# Side-chain changes at the interface of a nanobody and an iron-sulfur subunit

The starting design is a nanobody (VHH) of 120 residues, modelled against the ubiquinol-cytochrome c reductase iron-sulfur subunit from Campylobacterota. It lies across several strands of the target and their adjoining loops, using its framework as well as its CDR2 and CDR3 loops. All structures and binding effects described here are computed predictions rather than measurements.

Target sequence: MDRNRRLVNYSLLALTGTGVYYTVGTMFQSLEPPKKALLDAATFIDTTSLPLNEIAYFSWQKKPLFILKKDASMVLDQKRDIKIGDYYYTLMVGICTHLGCVPKYDASSKRFICPCHNGQFDYNGNALASPVTKPLVIPPFKVHDEMIIVGEVGEAYLQLMEAAKA

Starting nanobody sequence: DVQLVESGGGLVQPGGSLRLSCAASGDIFRIRNMGWYRQAPGKQRELVATILRSGRTYYADSVKGRFTISRDNAKNTVYLQMNSLRPEDTAVYYCNAHVRLAIFLEEDYWGQGTLVTVSS

Here is the predicted structure of the unmutated complex.
Amino acid sequence: MDRNRRLVNYSLLALTGTGVYYTVGTMFQSLEPPKKALLDAATFIDTTSLPLNEIAYFSWQKKPLFILKKDASMVLDQKRDIKIGDYYYTLMVGICTHLGCVPKYDASSKRFICPCHNGQFDYNGNALASPVTKPLVIPPFKVHDEMIIVGEVGEAYLQLMEAAKA
Amino acid sequence: DVQLVESGGGLVQPGGSLRLSCAASGDIFRIRNMGWYRQAPGKQRELVATILRSGRTYYADSVKGRFTISRDNAKNTVYLQMNSLRPEDTAVYYCNAHVRLAIFLEEDYWGQGTLVTVSS
Repeated sequence: MDRNRRLVNYSLLALTGTGVYYTVGTMFQSLEPPKKALLDAATFIDTTSLPLNEIAYFSWQKKPLFILKKDASMVLDQKRDIKIGDYYYTLMVGICTHLGCVPKYDASSKRFICPCHNGQFDYNGNALASPVTKPLVIPPFKVHDEMIIVGEVGEAYLQLMEAAKA
Repeated sequence: DVQLVESGGGLVQPGGSLRLSCAASGDIFRIRNMGWYRQAPGKQRELVATILRSGRTYYADSVKGRFTISRDNAKNTVYLQMNSLRPEDTAVYYCNAHVRLAIFLEEDYWGQGTLVTVSS
């Protein structure tokens, strides 16, 4: 009885002590200012590591990002595309503009299809039909060498915003 | 989880130099890049420099040519060598680590900050 009872008692004390430690720790951390008063970090996309004709996935401010590195067969869109070196890229926030589900890319049709209400976008992020009417959002970005820095504002982003007004 | 510990801040005269250090511990193998941000009084936090896992670096225009970011993989430590310091560089400097947990899940971890004061 003594040894097994002591092992159970030590195990219960250890579990209780661990629970108290984490409870007190989280309470102490809740007294610190919340970090949401600070801006989130930028997301760095190295375009040299991106595969051709495939959607690559990132995130920024806890939102999904989609980026497509276009091959020569793909249709360019002057209101969406980012030219870096010899390649064109389309960058978009992967949040459906209808009700906020995350669209899925269908490689056979080369379209984004929202699973919630079947909203569809072309691979340039443009809305194709109801229920979606607005294109996928272009996040703020800056081009630096062969990197796209999401969360900074650069000349290429401003040019796309001007083009959207046309 | 990733823990970041900054050091090397202090008071320095204009034109002086400081070297900031940021040691990373915990789940470090998922870190995609590390870098430095700074926040001056009354201003928003701004990106200063970053170094990617590949070794590729980025510098804000305001620090380019004066600051150098580097990494010691054996120590899991990132450094910011700050030369030719100006009063405008006065800020709390925060180390950041960008971690990819899943295909759509990326998290940023922050240090507690180290104060750099550039003043005569």

Residues are numbered sequentially along each chain, without an antibody numbering scheme. The binder's Leu47, Thr50, Leu52 and Tyr58 gather around target Phe44, while its Tyr37, Asp108 and Trp110 meet target Ala41. In CDR3, Ile103 and Phe104 rest against target Tyr57. Salt bridges join binder Arg56, Asp61 and Glu107 to target Asp46, Lys142 and Lys62, respectively.

Every mutation is in the binder. Each variant is made from, and compared with, the baseline, meaning the best design up to that point.

## Tyrosine 58 to aspartate and glutamate 107 to arginine

The model suggests that these mutations leave affinity far lower than before. In the baseline, Tyr58 lies against target Phe44, His144 and Ile149 and hydrogen-bonds to Lys142, while Glu107 pairs with target Lys62. The variant cannot be placed reliably, so its contacts are unknown. Plausibly, aspartate suits the largely nonpolar patch poorly and arginine repels the lysine.

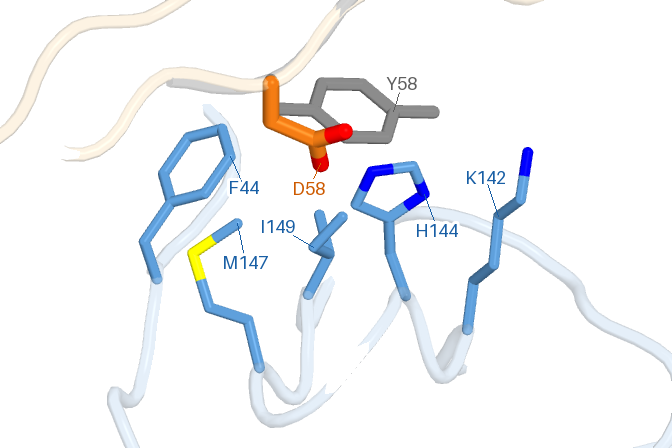
Tyrosine 58 (gray) to aspartate (orange), with the variant laid onto the earlier pose beside target Phe44, Lys142, His144 and Ile149 (blue). In every panel, a dashed line is a polar contact in that particular model; the text counts only contacts that most of the models share.

## Tyrosine 58 to valine and aspartate 108 to leucine

When this pair enters the baseline, predicted binding declines. Val58 keeps target Phe44 and His144 and reaches Met147, but gives up Ile149 and the hydrogen bond to Lys142. Leu108 meets target Ala41 as the aspartate does. New hydrogen bonds from binder Arg32 and His98 to the target backbone apparently fail to compensate.

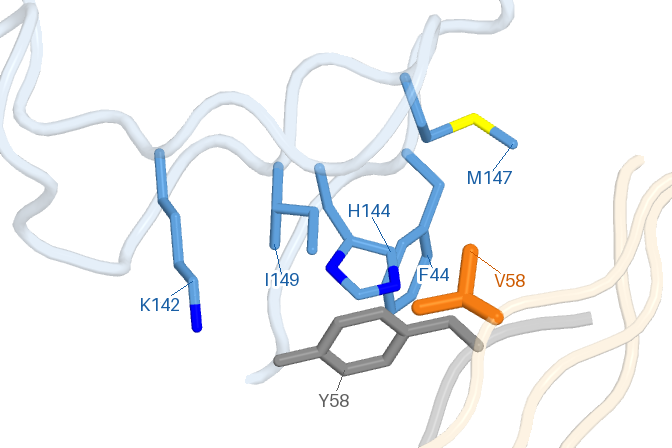
Tyrosine 58 to valine, with target Phe44, Lys142, His144, Met147 and Ile149.

## Tyrosine 58 to leucine and phenylalanine 104 to threonine

Given these mutations, the nanobody is predicted to bind worse. Leu58 contacts target Met147 and Ile149 but leaves Phe44, His144 and Lys142. Phe104 spans target Tyr57, Pro64 and Phe66, whereas threonine misses Phe66. Both sites trade an aromatic ring for a smaller group, and either loss of covered surface could be responsible.

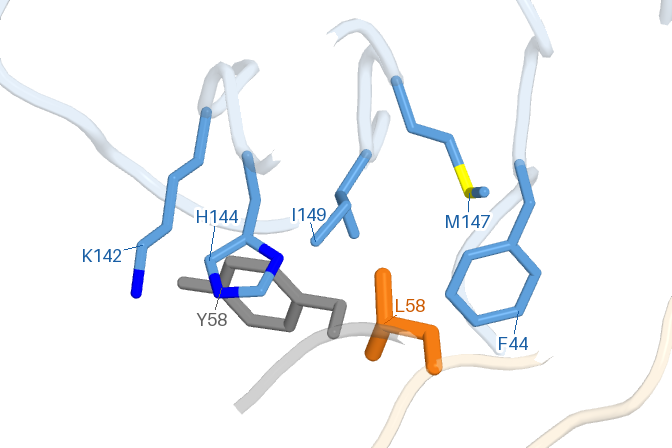
Tyrosine 58 to leucine, with target Phe44, Lys142, His144, Met147 and Ile149.

## Tyrosine 58 to tryptophan and phenylalanine 104 to histidine

The model puts this variant's affinity below the baseline's. Trp58 retains the tyrosine's packing partners and adds target Met147, but lacks the bond to Lys142. The more polar His104 keeps only target Tyr57, losing Pro64 and Phe66. Simply having rings at both positions therefore seems insufficient.

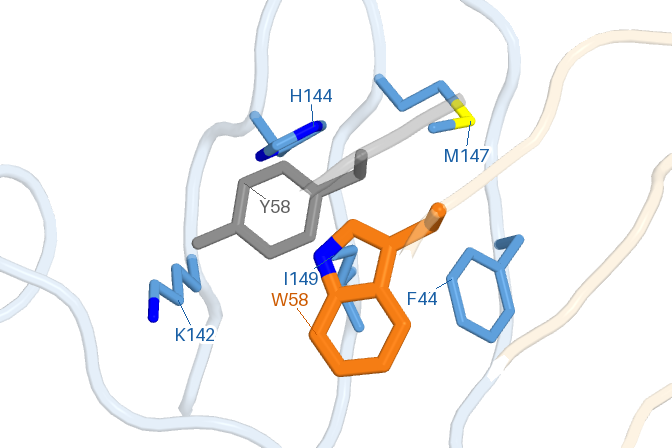
Tyrosine 58 to tryptophan, with target Phe44, Lys142, His144, Met147 and Ile149.

## Arginine 56 to tryptophan and aspartate 108 to arginine

With these substitutions, computed binding weakens. Trp56 stays against target Met147 but cannot form the arginine's salt bridge with Asp46. Arg108 still meets target Ala41 and adds hydrogen bonds to Thr43 and the backbone of Ala41 and Ala42. The pose shifts, however, and binder Glu107 parts from target Lys62. The lost charge pairs may outweigh the new bonds.

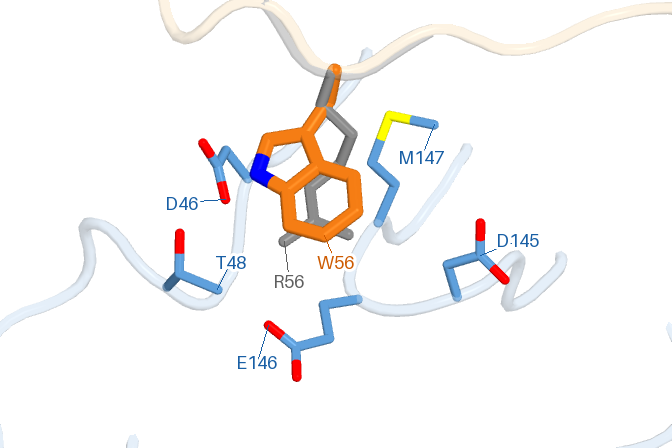
Arginine 56 to tryptophan, with the old binder laid onto the new pose near target Asp46, Glu146 and Met147.

## Leucine 52 to threonine and phenylalanine 104 to serine

A nanobody carrying this pair is expected to bind far worse. Leu52 sits against target Phe44 and Met147, while threonine only grazes Met147. Ser104 likewise replaces firm contact with target Tyr57, Pro64 and Phe66 by glancing contacts in that area. Small polar side chains probably leave both hydrophobic patches poorly covered.

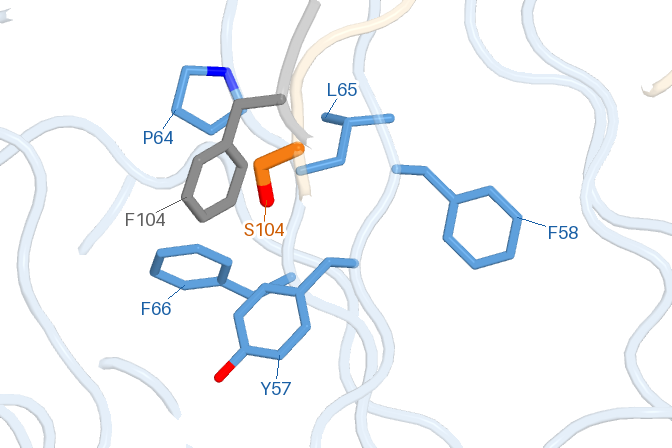
Phenylalanine 104 to serine, with target Tyr57, Phe58, Pro64 and Phe66.

## Asparagine 33 to tyrosine and isoleucine 103 to proline

The model suggests that these mutations raise affinity, and the variant becomes the baseline. In CDR1, Asn33 hardly reaches target Phe44. Tyrosine lies against Thr43 and Phe44 and hydrogen-bonds to the backbone of Ala42 and Phe44, and the neighboring binder Arg32 also gains a bond to the Phe44 backbone. Pro103 gives up the isoleucine's contact with target Tyr57 and finds no stable partner.

The contacts point to the tyrosine, which offers both a broad ring and a hydroxyl. Proline could also help by stiffening CDR3, however, and the paired change does not separate their effects.

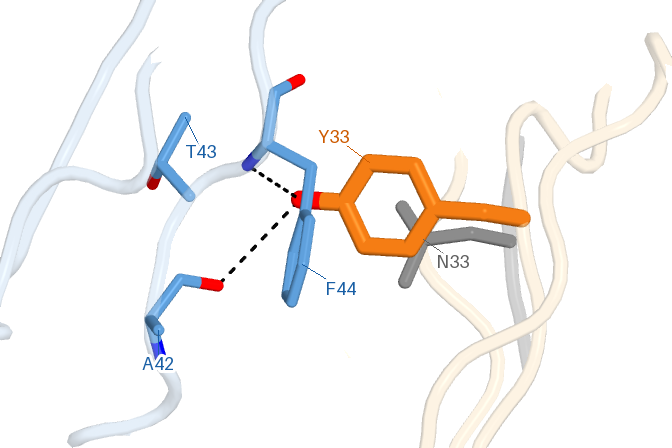
Asparagine 33 to tyrosine, with target Ala42, Thr43 and Phe44.

## Tyrosine 33 to arginine and arginine 100 to glycine

When these changes enter the new baseline, predicted binding falls sharply. No dependable pose emerges to explain the fall. The mutations remove the ring lying on target Thr43 and Phe44 and the arginine that bonds to the backbone of target Tyr57, and glycine may also loosen CDR3.

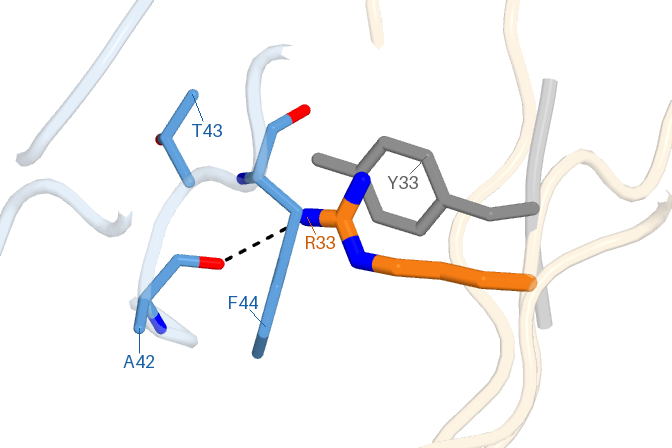
Tyrosine 33 to arginine, with target Ala42, Thr43 and Phe44.

## Tyrosine 33 to leucine and tyrosine 58 to arginine

With both tyrosines replaced, the nanobody is predicted to bind far worse. Both rings contact target Phe44 in the baseline, and the variant adopts a different pose. Leu33 merely brushes target Lys165, while Arg58 lies by target Leu158 and forms salt bridges with Glu155 and Glu162. These charge pairs seem a poor substitute for the original fit.

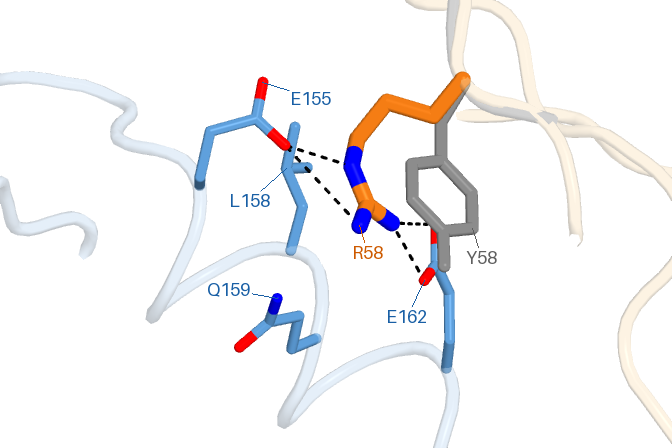
Tyrosine 58 to arginine, with the old binder laid onto the new pose near target Glu155, Leu158 and Glu162.

## Asparagine 96 to glycine and glutamate 106 to proline

Modelled affinity is lower after these mutations. Position 96 loses only a faint contact with target Ala41. Glu106 rests on target Phe58 and hydrogen-bonds to the side chain and backbone of Ser59, whereas proline touches Ser59 without bonding. The pose shifts, and although hydrogen bonds form elsewhere, those from binder Arg32 to target Phe44 and from binder Tyr33 to target Ala42 disappear.

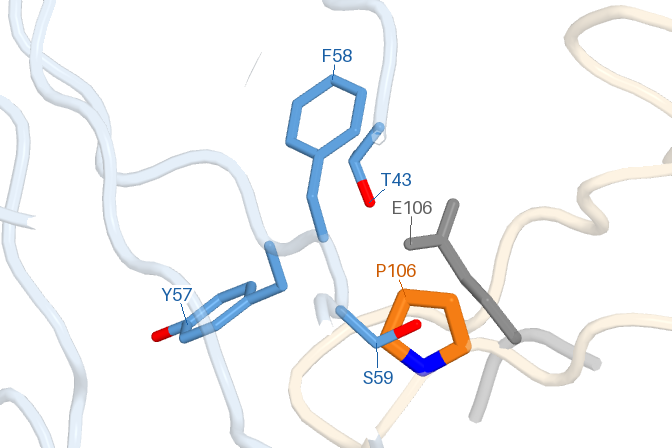
Glutamate 106 to proline, with target Thr43, Tyr57, Phe58 and Ser59.

## Tyrosine 33 to methionine and phenylalanine 104 to asparagine

Once this pair is introduced, computed binding drops steeply. Met33 keeps target Phe44 but lacks the tyrosine's backbone bonds. In a different pose, Asn104 leaves target Pro64 and Phe66 and hydrogen-bonds to Glu54 and the backbone of Ile55 and Tyr57. These polar contacts apparently cannot replace what the rings provide.

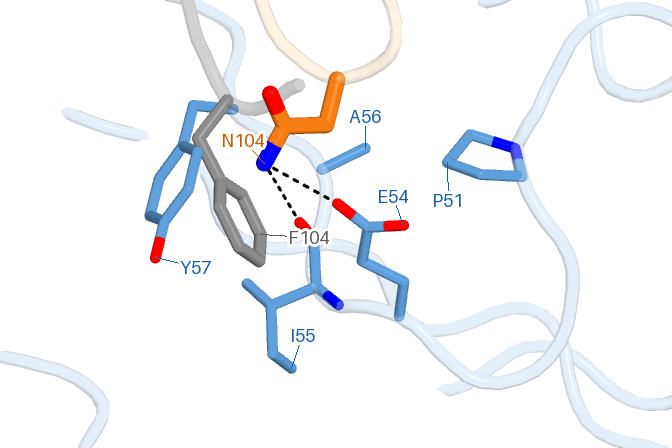
Phenylalanine 104 to asparagine, with the old binder laid onto the new pose near target Glu54, Ile55, Ala56 and Tyr57.

## Leucine 52 to phenylalanine and alanine 102 to glycine

Given these mutations, the nanobody is expected to bind about as well as before, and the baseline is retained. Phe52 meets target Phe44 and Met147 just as leucine does, and neither residue at 102 makes lasting contact. Gains elsewhere accompany losses. Position 52 appears to tolerate a larger hydrophobic group.

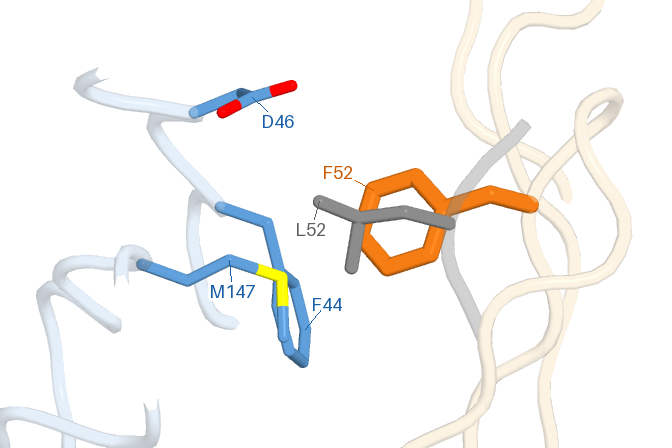
Leucine 52 to phenylalanine, with target Phe44, Asp46 and Met147.

## Tyrosine 33 to lysine and glutamate 106 to serine

The model suggests that this pair leaves affinity far lower. Lys33 preserves contact with target Phe44 and the bond to Ala42, but loses Thr43 and the bond to the Phe44 backbone. Ser106 holds target Ser59 only through its own backbone. Binder Arg32 also releases target Phe44 and Phe58, so the disturbance seems to spread beyond the mutated sites.

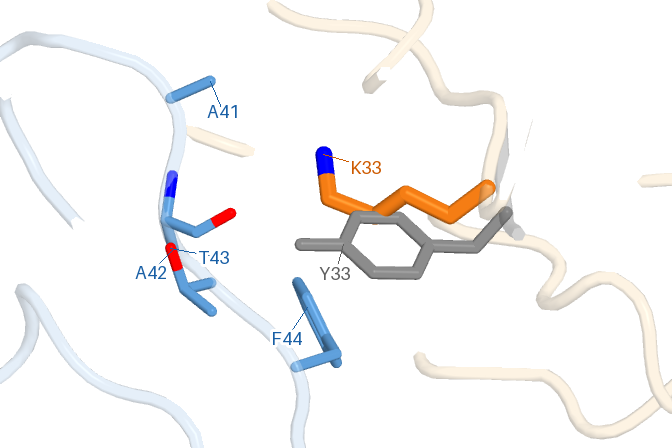
Tyrosine 33 to lysine, with target Ala41, Ala42, Thr43 and Phe44.

## Asparagine 96 to methionine and glutamate 106 to glycine

When the baseline takes these mutations, predicted binding declines. Met96 finds no consistent partner despite its length. Gly106 bonds to target Ser59 through its backbone but has no side chain to lay against Phe58. Binder Arg32 and Arg100 both lose bonds to the target backbone, perhaps because CDR3 sits less firmly.

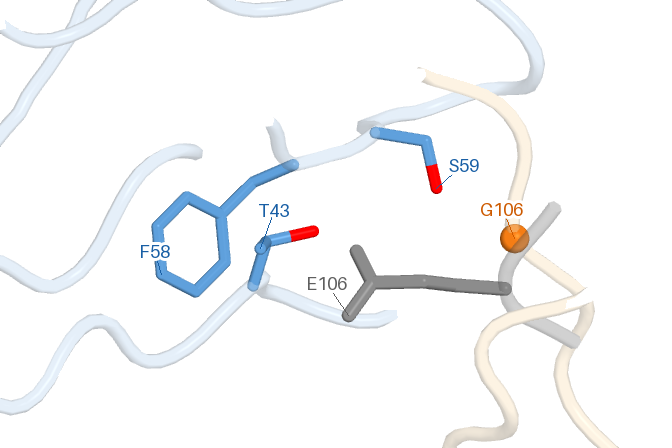
Glutamate 106 to glycine, with target Thr43, Phe58 and Ser59.

## Arginine 100 to phenylalanine and glutamate 106 to aspartate

This variant is expected to bind worse than the baseline. Phe100 loses the bond to the backbone of target Tyr57 and gains no lasting contact. Asp106 keeps the negative charge but makes only a backbone bond to target Ser59. Glutamate's reach may therefore matter, although the change at 100 could also explain the result.

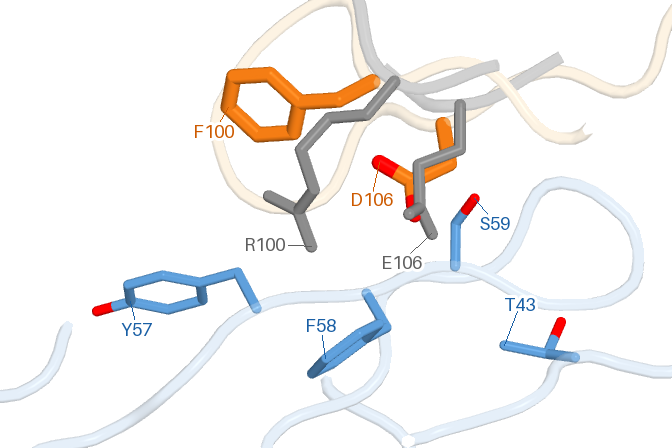
Glutamate 106 to aspartate and arginine 100 to phenylalanine, with target Thr43, Tyr57, Phe58 and Ser59.

## Arginine 56 to lysine and proline 103 to arginine

The model indicates higher affinity with these mutations, and both are carried forward. In the baseline, Arg56 forms salt bridges with target Asp46 and Glu146 and touches Met147. Lysine instead settles against Asp46, keeping that salt bridge and adding a hydrogen bond to Thr48. Arg103 only skims target Tyr57, where proline has no stable contact. A closer fit of the lysine is a reasonable explanation, but neither mutation is tested alone.

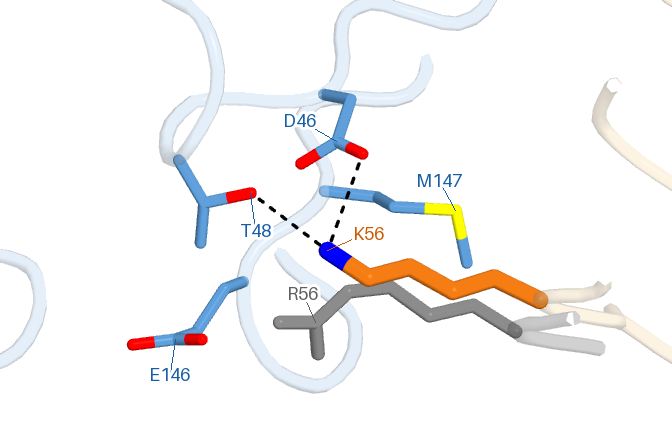
Arginine 56 to lysine, with target Asp46, Thr48, Glu146 and Met147.

## The resulting design and the target's preferences

This last variant is the best overall. It differs from the start by asparagine 33 to tyrosine, arginine 56 to lysine and isoleucine 103 to arginine. It is predicted to bind far better than the starting design, and its interface is modelled with confidence.

Final nanobody sequence: DVQLVESGGGLVQPGGSLRLSCAASGDIFRIRYMGWYRQAPGKQRELVATILRSGKTYYADSVKGRFTISRDNAKNTVYLQMNSLRPEDTAVYYCNAHVRLARFLEEDYWGQGTLVTVSS

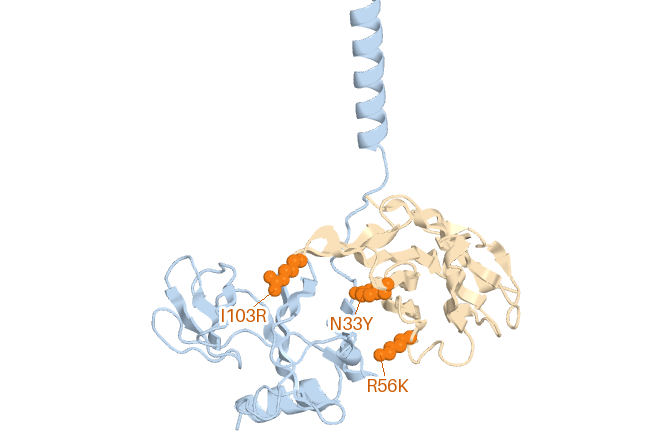
The whole final complex, with the target pale blue, the binder pale orange and the side chains that differ from the start as orange spheres.

Because every variant pairs mutations, preferences at single positions remain inferences. The predictions favor a binder that surrounds target Phe44 with aromatic and hydrophobic side chains: tyrosine at 33, which also bonds to the target backbone, tyrosine at 58, which also reaches target Lys142, and leucine or phenylalanine at 52. Beside this cluster, they favor a positive charge at 56 facing target Asp46, with lysine in the best design.

In CDR3, they favor Phe104 against target Tyr57, Arg100 bonded to that residue's backbone, and Glu106 reaching target Phe58 and Ser59. Positions 102 and 103 appear more permissive, while binder Tyr37, Asp108 and Trp110 continue to cover target Ala41. The changes to avoid, on these predictions, are replacing the tyrosine at 33 or 58, placing small or polar residues at 52 and 104, removing the positive side chains at 56 and 100, and shortening Glu106.